# Tuning a minibinder against a Nocardioides HNH protein

The binder covered a surface of β-strands, loops and nearby helical patches on an HNH nuclease domain-containing protein from Nocardioides. This surface mixed valines and threonines with many arginines. Every structure and binding outcome here was computed, not measured.

Target sequence: MDQIRAWCGRPDVQVTVTRVIDLRKRLECQGYRPTPEIREHVIVRDGTCVFPWCGRNARLCDLDHVIPYDHDDPEQGGPTATDNLAPLCRRHHRLKTRGRWRYEMTEPGVFVWTSPLGHTYLRDHTGSRPIGRAWPEPGVPSPRDRIDAPDPDDLPDAHPPDL

Starting minibinder, 86 residues: MSYYVRPFKDRDRPGEFIINVVIDIGDMEYAFRVTIRARRARDIRPEVEVDGNIVRIRFYDERGRRLATVIVDLRTGDTEVRFYRR

Predicted starting complex, target first:
């Protein structure tokens, strides 16, 4: 139960508290457009555009279907649900739409982004950080764990020089 | 238990601050939003204290003066706001 109180000593300060939201509950609706409840859940969960290091307020973003919605056959596309929606500002939504960057939500509020060159980044509630280079390219062996792993620069199809 | 706070200042509404609070308690994760309009403040600095299911958020202006405290009971959703005089 949300309650707003005005106290007589501070006419220059007003405070409103919204309803407490259980972020662990999955919400879903039919159709493309999220309900206000789903929208508010996602906005509060993520806080900003979920592109790495973006600070655009999530309330000013559109909600992107991580797995795209299929307008012709919705059962073949991604659901309109809290575990498939994330806020993206217009600029970073274009980067995803044009196929240059891709992302996945590994759990609600936790996102892994992959750049066009295969670099990966984690964005969660603590912020954004690099998490390494994916090995998605064909013909490149996975690095072995431990001392005996070959130097990635010595492998066929080597990636760019050491930064 | 962990928590985080993401404050936002609205440039189109000077004196309005939106503070999203998310608190992770074991297998439960709760969120709520505090909108504070402080017409004379240039900035608001929240300090969060969590004690069991009770969340206390103290709001200070840029001069360090306490403006308000929000107290939320996560189990019931009950809220209380206290204001301070100089």
């Amino acid at each position: 139960m949300d309650q707003i109180r005005a106290w007589c000593g501070r006419p220059d300060v007003q405070v409103t508290v919204t309803r407490v939201i259980d972020l662990r509950k999955r919400l879903e609706c039919q159709g493309y457009r999220p309900t206000p409840e789903i929208r508010e859940h996602v906005i509060v969960r993520d806080g900003t555009c979920v592109f790495p290091w973006c600070g655009r307020n999530a309330r000013l973003c559109d909600l992107d279907h991580v797995i795209p919605y299929d307008h012709d056959d919705p059962e073949q596309g991604g659901p309109t649900a809290t575990d498939n929606l994330a806020p993206l500002c217009r600029r970073h939504h274009r980067l995803k739409t044009r196929g240059r960057w891709r992302y996945e939500m590994t759990e609600p509020g936790v996102f892994v982004w992959t750049s066009p060159l295969g670099h990966t980044y984690l964005r969660d509630h603590t912020g954004s950080r690099p998490i390494g280079r994916a090995w998605p390219e064909p013909g490149v062996p996975s690095p072995r764990d431990r001392i005996d792993a070959p130097d990635p620069d010595d492998l066929p199809d080597a990636h760019p020089p050491d930064l | 238990m962990s928590y985080y706070v993401r404050p936002f200042k609205d440039r189109d509404r000077p004196g309005e601050f939106i503070i999203n609070v998310v608190i992770d308690i074991g297998d439960m994760e709760y969120a709520f939003r505090v909108t504070i309009r402080a017409r004379r403040a240039r900035d608001i600095r929240p300090e969060v204290e969590v004690d069991g299911n009770i969340v206390r958020i103290r709001f200070y202006d840029e001069r360090g003066r306490r403006l308000a405290t929000v107290i939320v009971d996560l189990r019931t959703g009950d809220t209380e706001v206290r204001f301070y005089r100089r």

Each step introduced one or two mutations into the parent, meaning the best design so far, and was judged against it.

## Binder strands 1, 3 and 7

Step 1 combined I36S in strand 3 with F83Y in strand 7. The starting design could not be placed reliably on the target, so neither original residue had assignable contacts. The variant was a poorer predicted binder, and its placement was also uncertain. Both mutations added polarity, possibly weakening a hydrophobic surface, but their effects could not be separated.

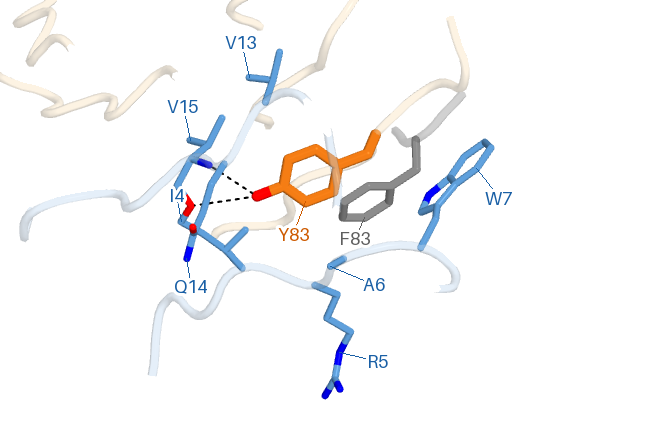
F83Y, with the old side chain in gray, the new one in orange and target residues, including W7, V13 and V15, in blue. In every panel, a dashed line is a polar contact in that particular model; the text goes by what most predictions agree on, which may be fewer bonds.

Step 2, F8G, removed an aromatic side chain with no defined partners from strand 1. This gave a poorer predicted binder, still without a dependable pose. Glycine's flexibility may have destabilized the strand.

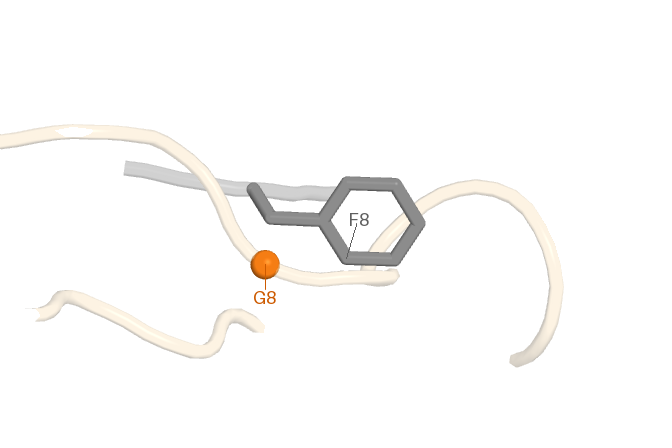
F8G, with the old binder laid onto the new pose and no target residue near enough to draw.

Step 3 paired P7A in strand 1 with D10N in a loop, again with no established contacts to lose. The result was a better predicted binder and became the parent. It had a defined pose, in which binder A7 only grazed target P161 and D162, and binder N10 made no lasting contact. Replacing proline restores a backbone NH and may have regularized the strand, although neither mutation was tested alone.

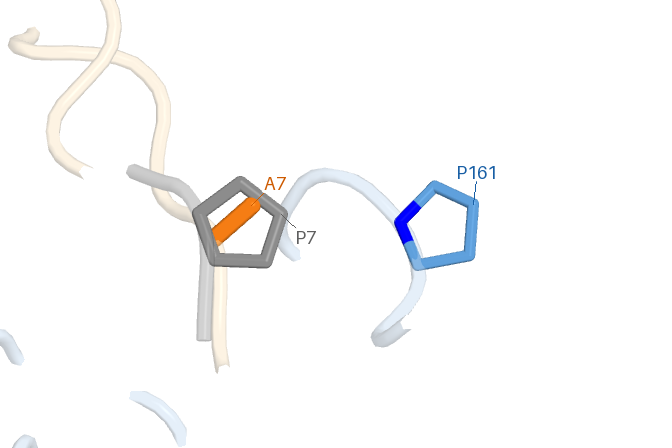
P7A beside target P161.

In step 4, D24L replaced a strand 2 aspartate that formed a salt bridge with target R24, while T79V replaced a strand 7 threonine resting against target V17. The pair made a far poorer predicted binder, and the pose became uncertain. Losing the charge, the hydroxyl or both could have been responsible.

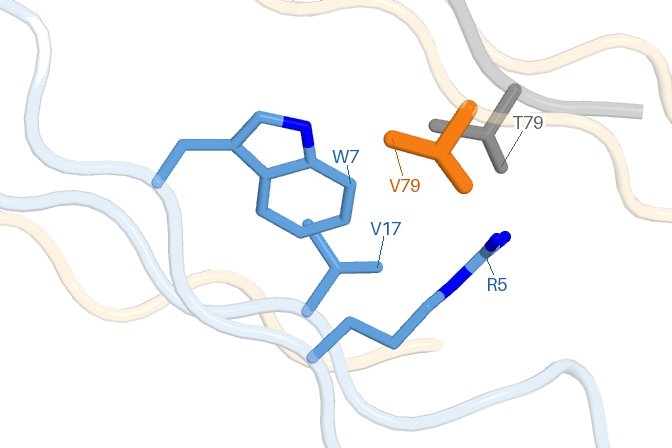
T79V with target R5, W7 and V17.

Step 5, F32V, shrank a strand 3 residue that lay against target V20. The variant was a poorer predicted binder and could not be positioned reliably. Valine suits strands, but it was probably too short to cover the hydrophobic surface that the ring had reached.

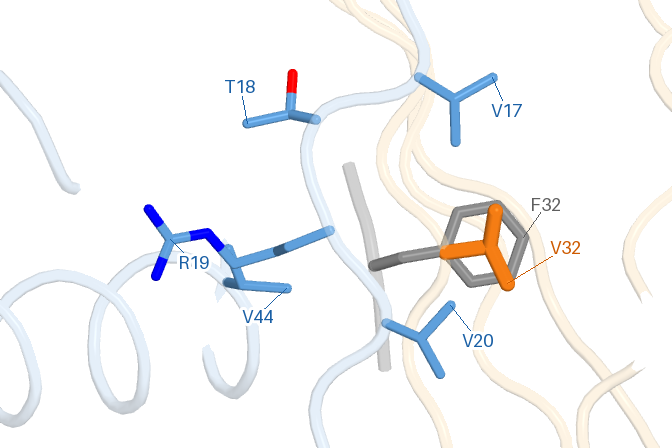
F32V near target V17, V20 and V44.

## Around target G47, T48 and the C-terminal tail

Step 6 introduced R6S in strand 1, where the arginine hydrogen-bonded to target T48 but sat near the like-charged target R123. Predicted binding was about the same, so the parent was kept. Serine made no steady contact, and binder Y30 lost touch with target D22. Relief from repulsion may have offset the lost interactions.

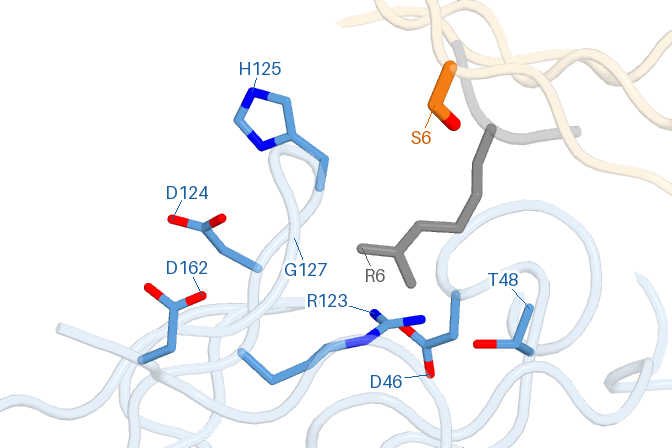
R6S with target T48, R123 and H125.

Step 7 made N20L in strand 2, where asparagine had brushed target I43, V44 and G47. The variant was a comparable predicted binder and was not retained. Leucine settled against target V44, binder D12 formed a salt bridge with target R56, and binder I18 and R33 reached target N57, while binder Y30 again left target D22. More contacts did not translate into better predicted binding.

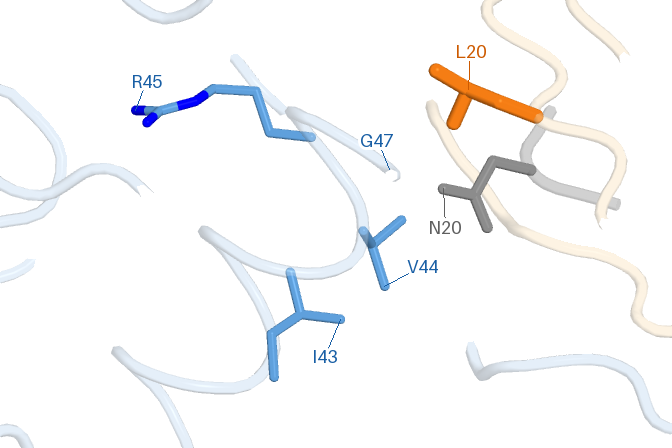
N20L beside target I43, V44, R45 and G47.

Step 8, F17Y, added a hydroxyl to a strand 2 residue with no persistent target partner. Predicted binding was essentially unchanged, and the parent stayed. Tyrosine found no partner either, which likely explained the tolerance. Elsewhere, binder R39 met target D12, and binder Y30 lost target D22.

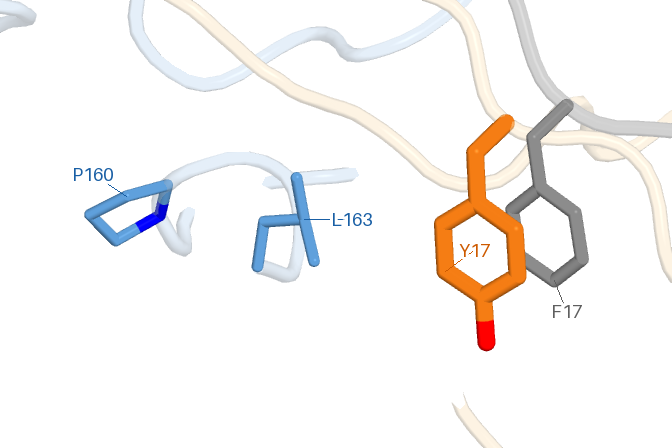
F17Y with target P160 and L163.

Step 9 tried P46M in strand 4, where proline leaned on target L163, the last residue of the chain. It yielded a similar predicted binder and was set aside. Methionine held no steady contact, and binder Y30 once more parted from target D22, suggesting that neither lost interaction contributed much.

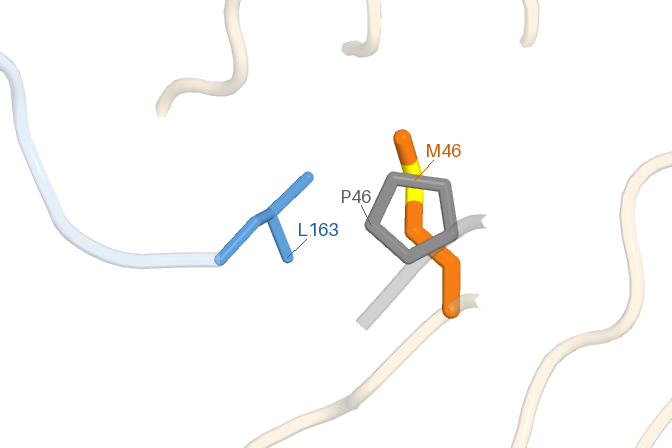
P46M with target L163.

In step 10, F8R replaced the strand 1 ring that, in this parent, covered target G47 and T48. The variant was about as good a predicted binder as the parent, which remained in place. Arginine only skimmed target P161, D162 and L163, and binder R86 came near the like-charged target R10. The ring thus seemed dispensable, hinting that the earlier cost of glycine came from backbone flexibility, though the parents differed.

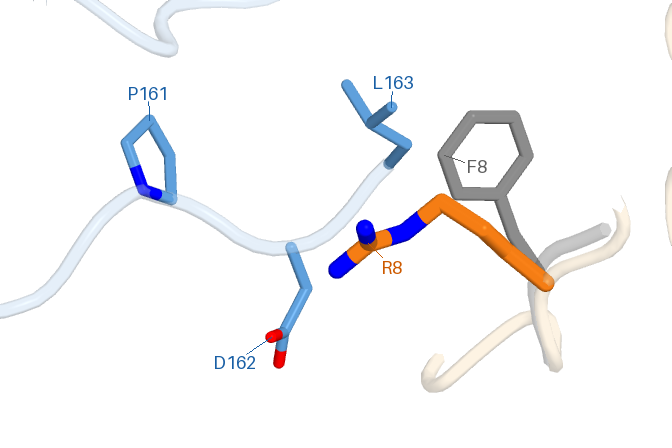
F8R with target P161, D162 and L163, the old binder laid onto the new pose.

## The paired strands and their flanking arginines

Step 11 made V34L in strand 3, whose backbone paired with the target's. The valine had nestled against target V17. Leucine produced a poorer predicted binder with no trustworthy pose. It is larger and lacks valine's strand-favoring β-branch, so it may have disturbed a close fit.

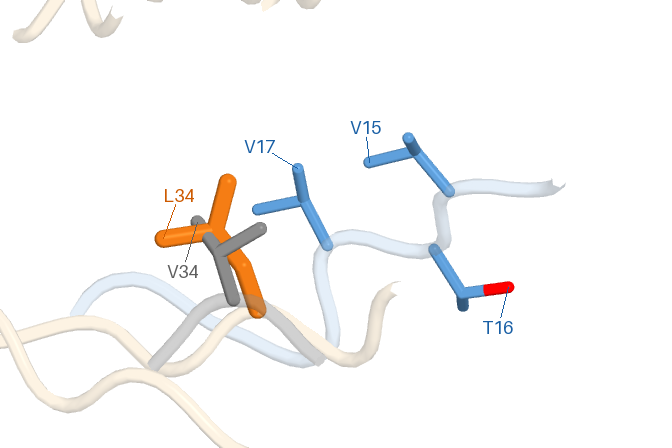
V34L opposite target V15, T16 and V17.

Step 12 combined Y30H and T35S in the same strand. The tyrosine had contacted target V20 and D22, and the threonine had shared a backbone hydrogen bond with target T16. The double mutant was a poorer predicted binder, and its contacts could not be assigned. Histidine is less hydrophobic than tyrosine, and serine favors strands less than threonine does, so either could have loosened the pairing.

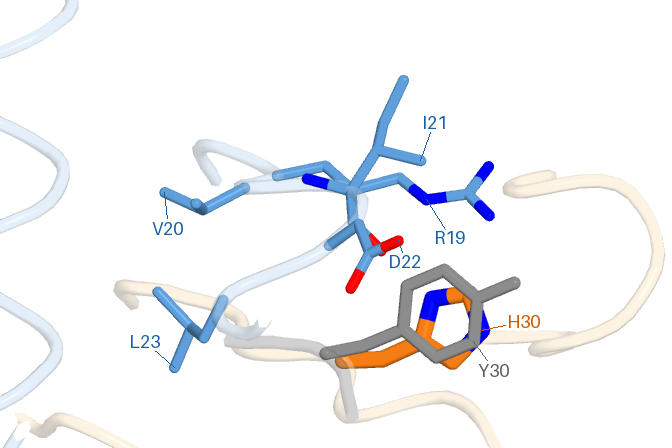
Y30H near target V20, I21 and D22.

Step 13, M28Q, changed a strand 3 methionine that lightly touched target R24. This was a better predicted binder and was carried forward. Glutamine made glancing contact with target D22 and R24, while binder Y4 gained packing against target T126 and binder V22 against target H125. A polar amide plausibly suited this charged edge, although such light contacts did not fully explain the gain.

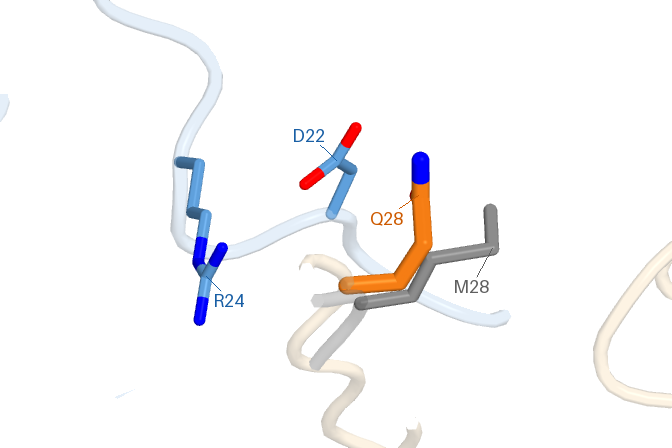
M28Q beside target D22 and R24.

Step 14 introduced R33Q in strand 3. The arginine had hydrogen-bonded through its backbone to target T18, and also bonded to target N57 and the backbone of target G47, but it lay close to positively charged target R59. The variant was a far better predicted binder and became the parent. Glutamine kept the backbone bonds to target T18 and gave up the other two for a hydrogen bond to target R59. Binder N20 also bonded to the backbone of target V44. Turning a repulsion into a hydrogen bond was the likely benefit. The salt bridge from binder D24 to target R24 disappeared, so it was apparently not essential here.

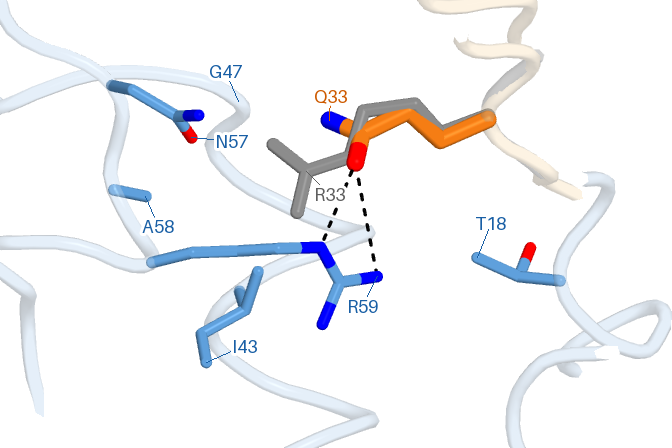
R33Q among target T18, G47, N57 and R59.

Step 15 joined Y4V in strand 1 with Q33R. The tyrosine had rested on target H125 and T126, and the glutamine had bonded to target T18 and R59. Together they gave a far poorer predicted binder, which was discarded. Valine kept both of the tyrosine's partners, and arginine kept the backbone bonds but again faced the charge of target R59. Binder N20 lost its bond to target V44, and a new salt bridge from binder E29 to target R24 did not compensate. Given step 14, renewed repulsion was the likeliest cause, though Y4V may have contributed.

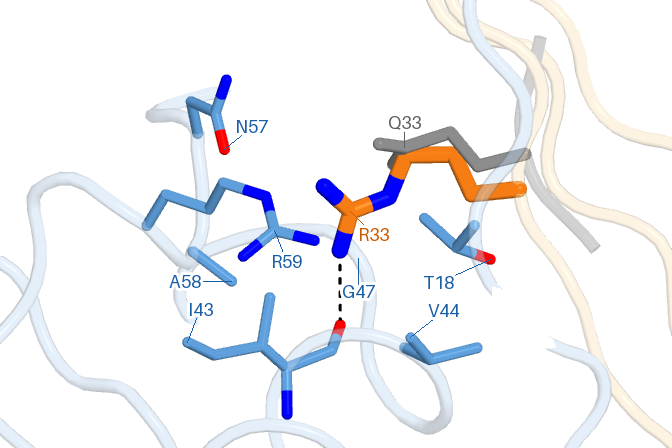
Q33R among target T18, V44, N57 and R59.

## The whole interface

The best design came from step 14. It carried P7A, D10N, M28Q and R33Q, and was a far better predicted binder than the start, with a confidently modelled interface.

Final sequence: MSYYVRAFKNRDRPGEFIINVVIDIGDQEYAFQVTIRARRARDIRPEVEVDGNIVRIRFYDERGRRLATVIVDLRTGDTEVRFYRR

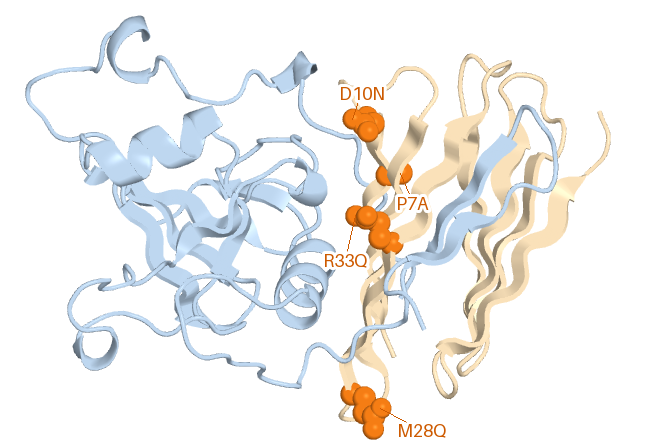
The final complex, with the target in pale blue, the binder in pale orange and side chains that differ from the start as orange spheres.

The predictions favored a binder that paired strand to strand with this target. Binder E29, A31, Q33, T35, R37 and R39 formed backbone hydrogen bonds with target L23, I21, T18, T16, Q14 and D12, respectively. Hydrophobic side chains lay between these rungs: binder Y30 and F32 on target V20, binder V34 on target V17, and binder I36 on target V13 and V15. Binder T79, V81 and F83 extended this cover over target W7.

Among the side chains compared, the predictions favored an aromatic ring at binder position 32, a compact valine at 34, and neutral amides at 28 and especially 33. They disfavored glycine at 8 and, most clearly, a positive charge facing target R59. Support for alanine at binder position 7, asparagine at 10 and the original residues at 4, 24, 30, 35, 36, 79 and 83 came only from paired mutations, while positions 6, 17, 20 and 46 each tolerated the one replacement tried.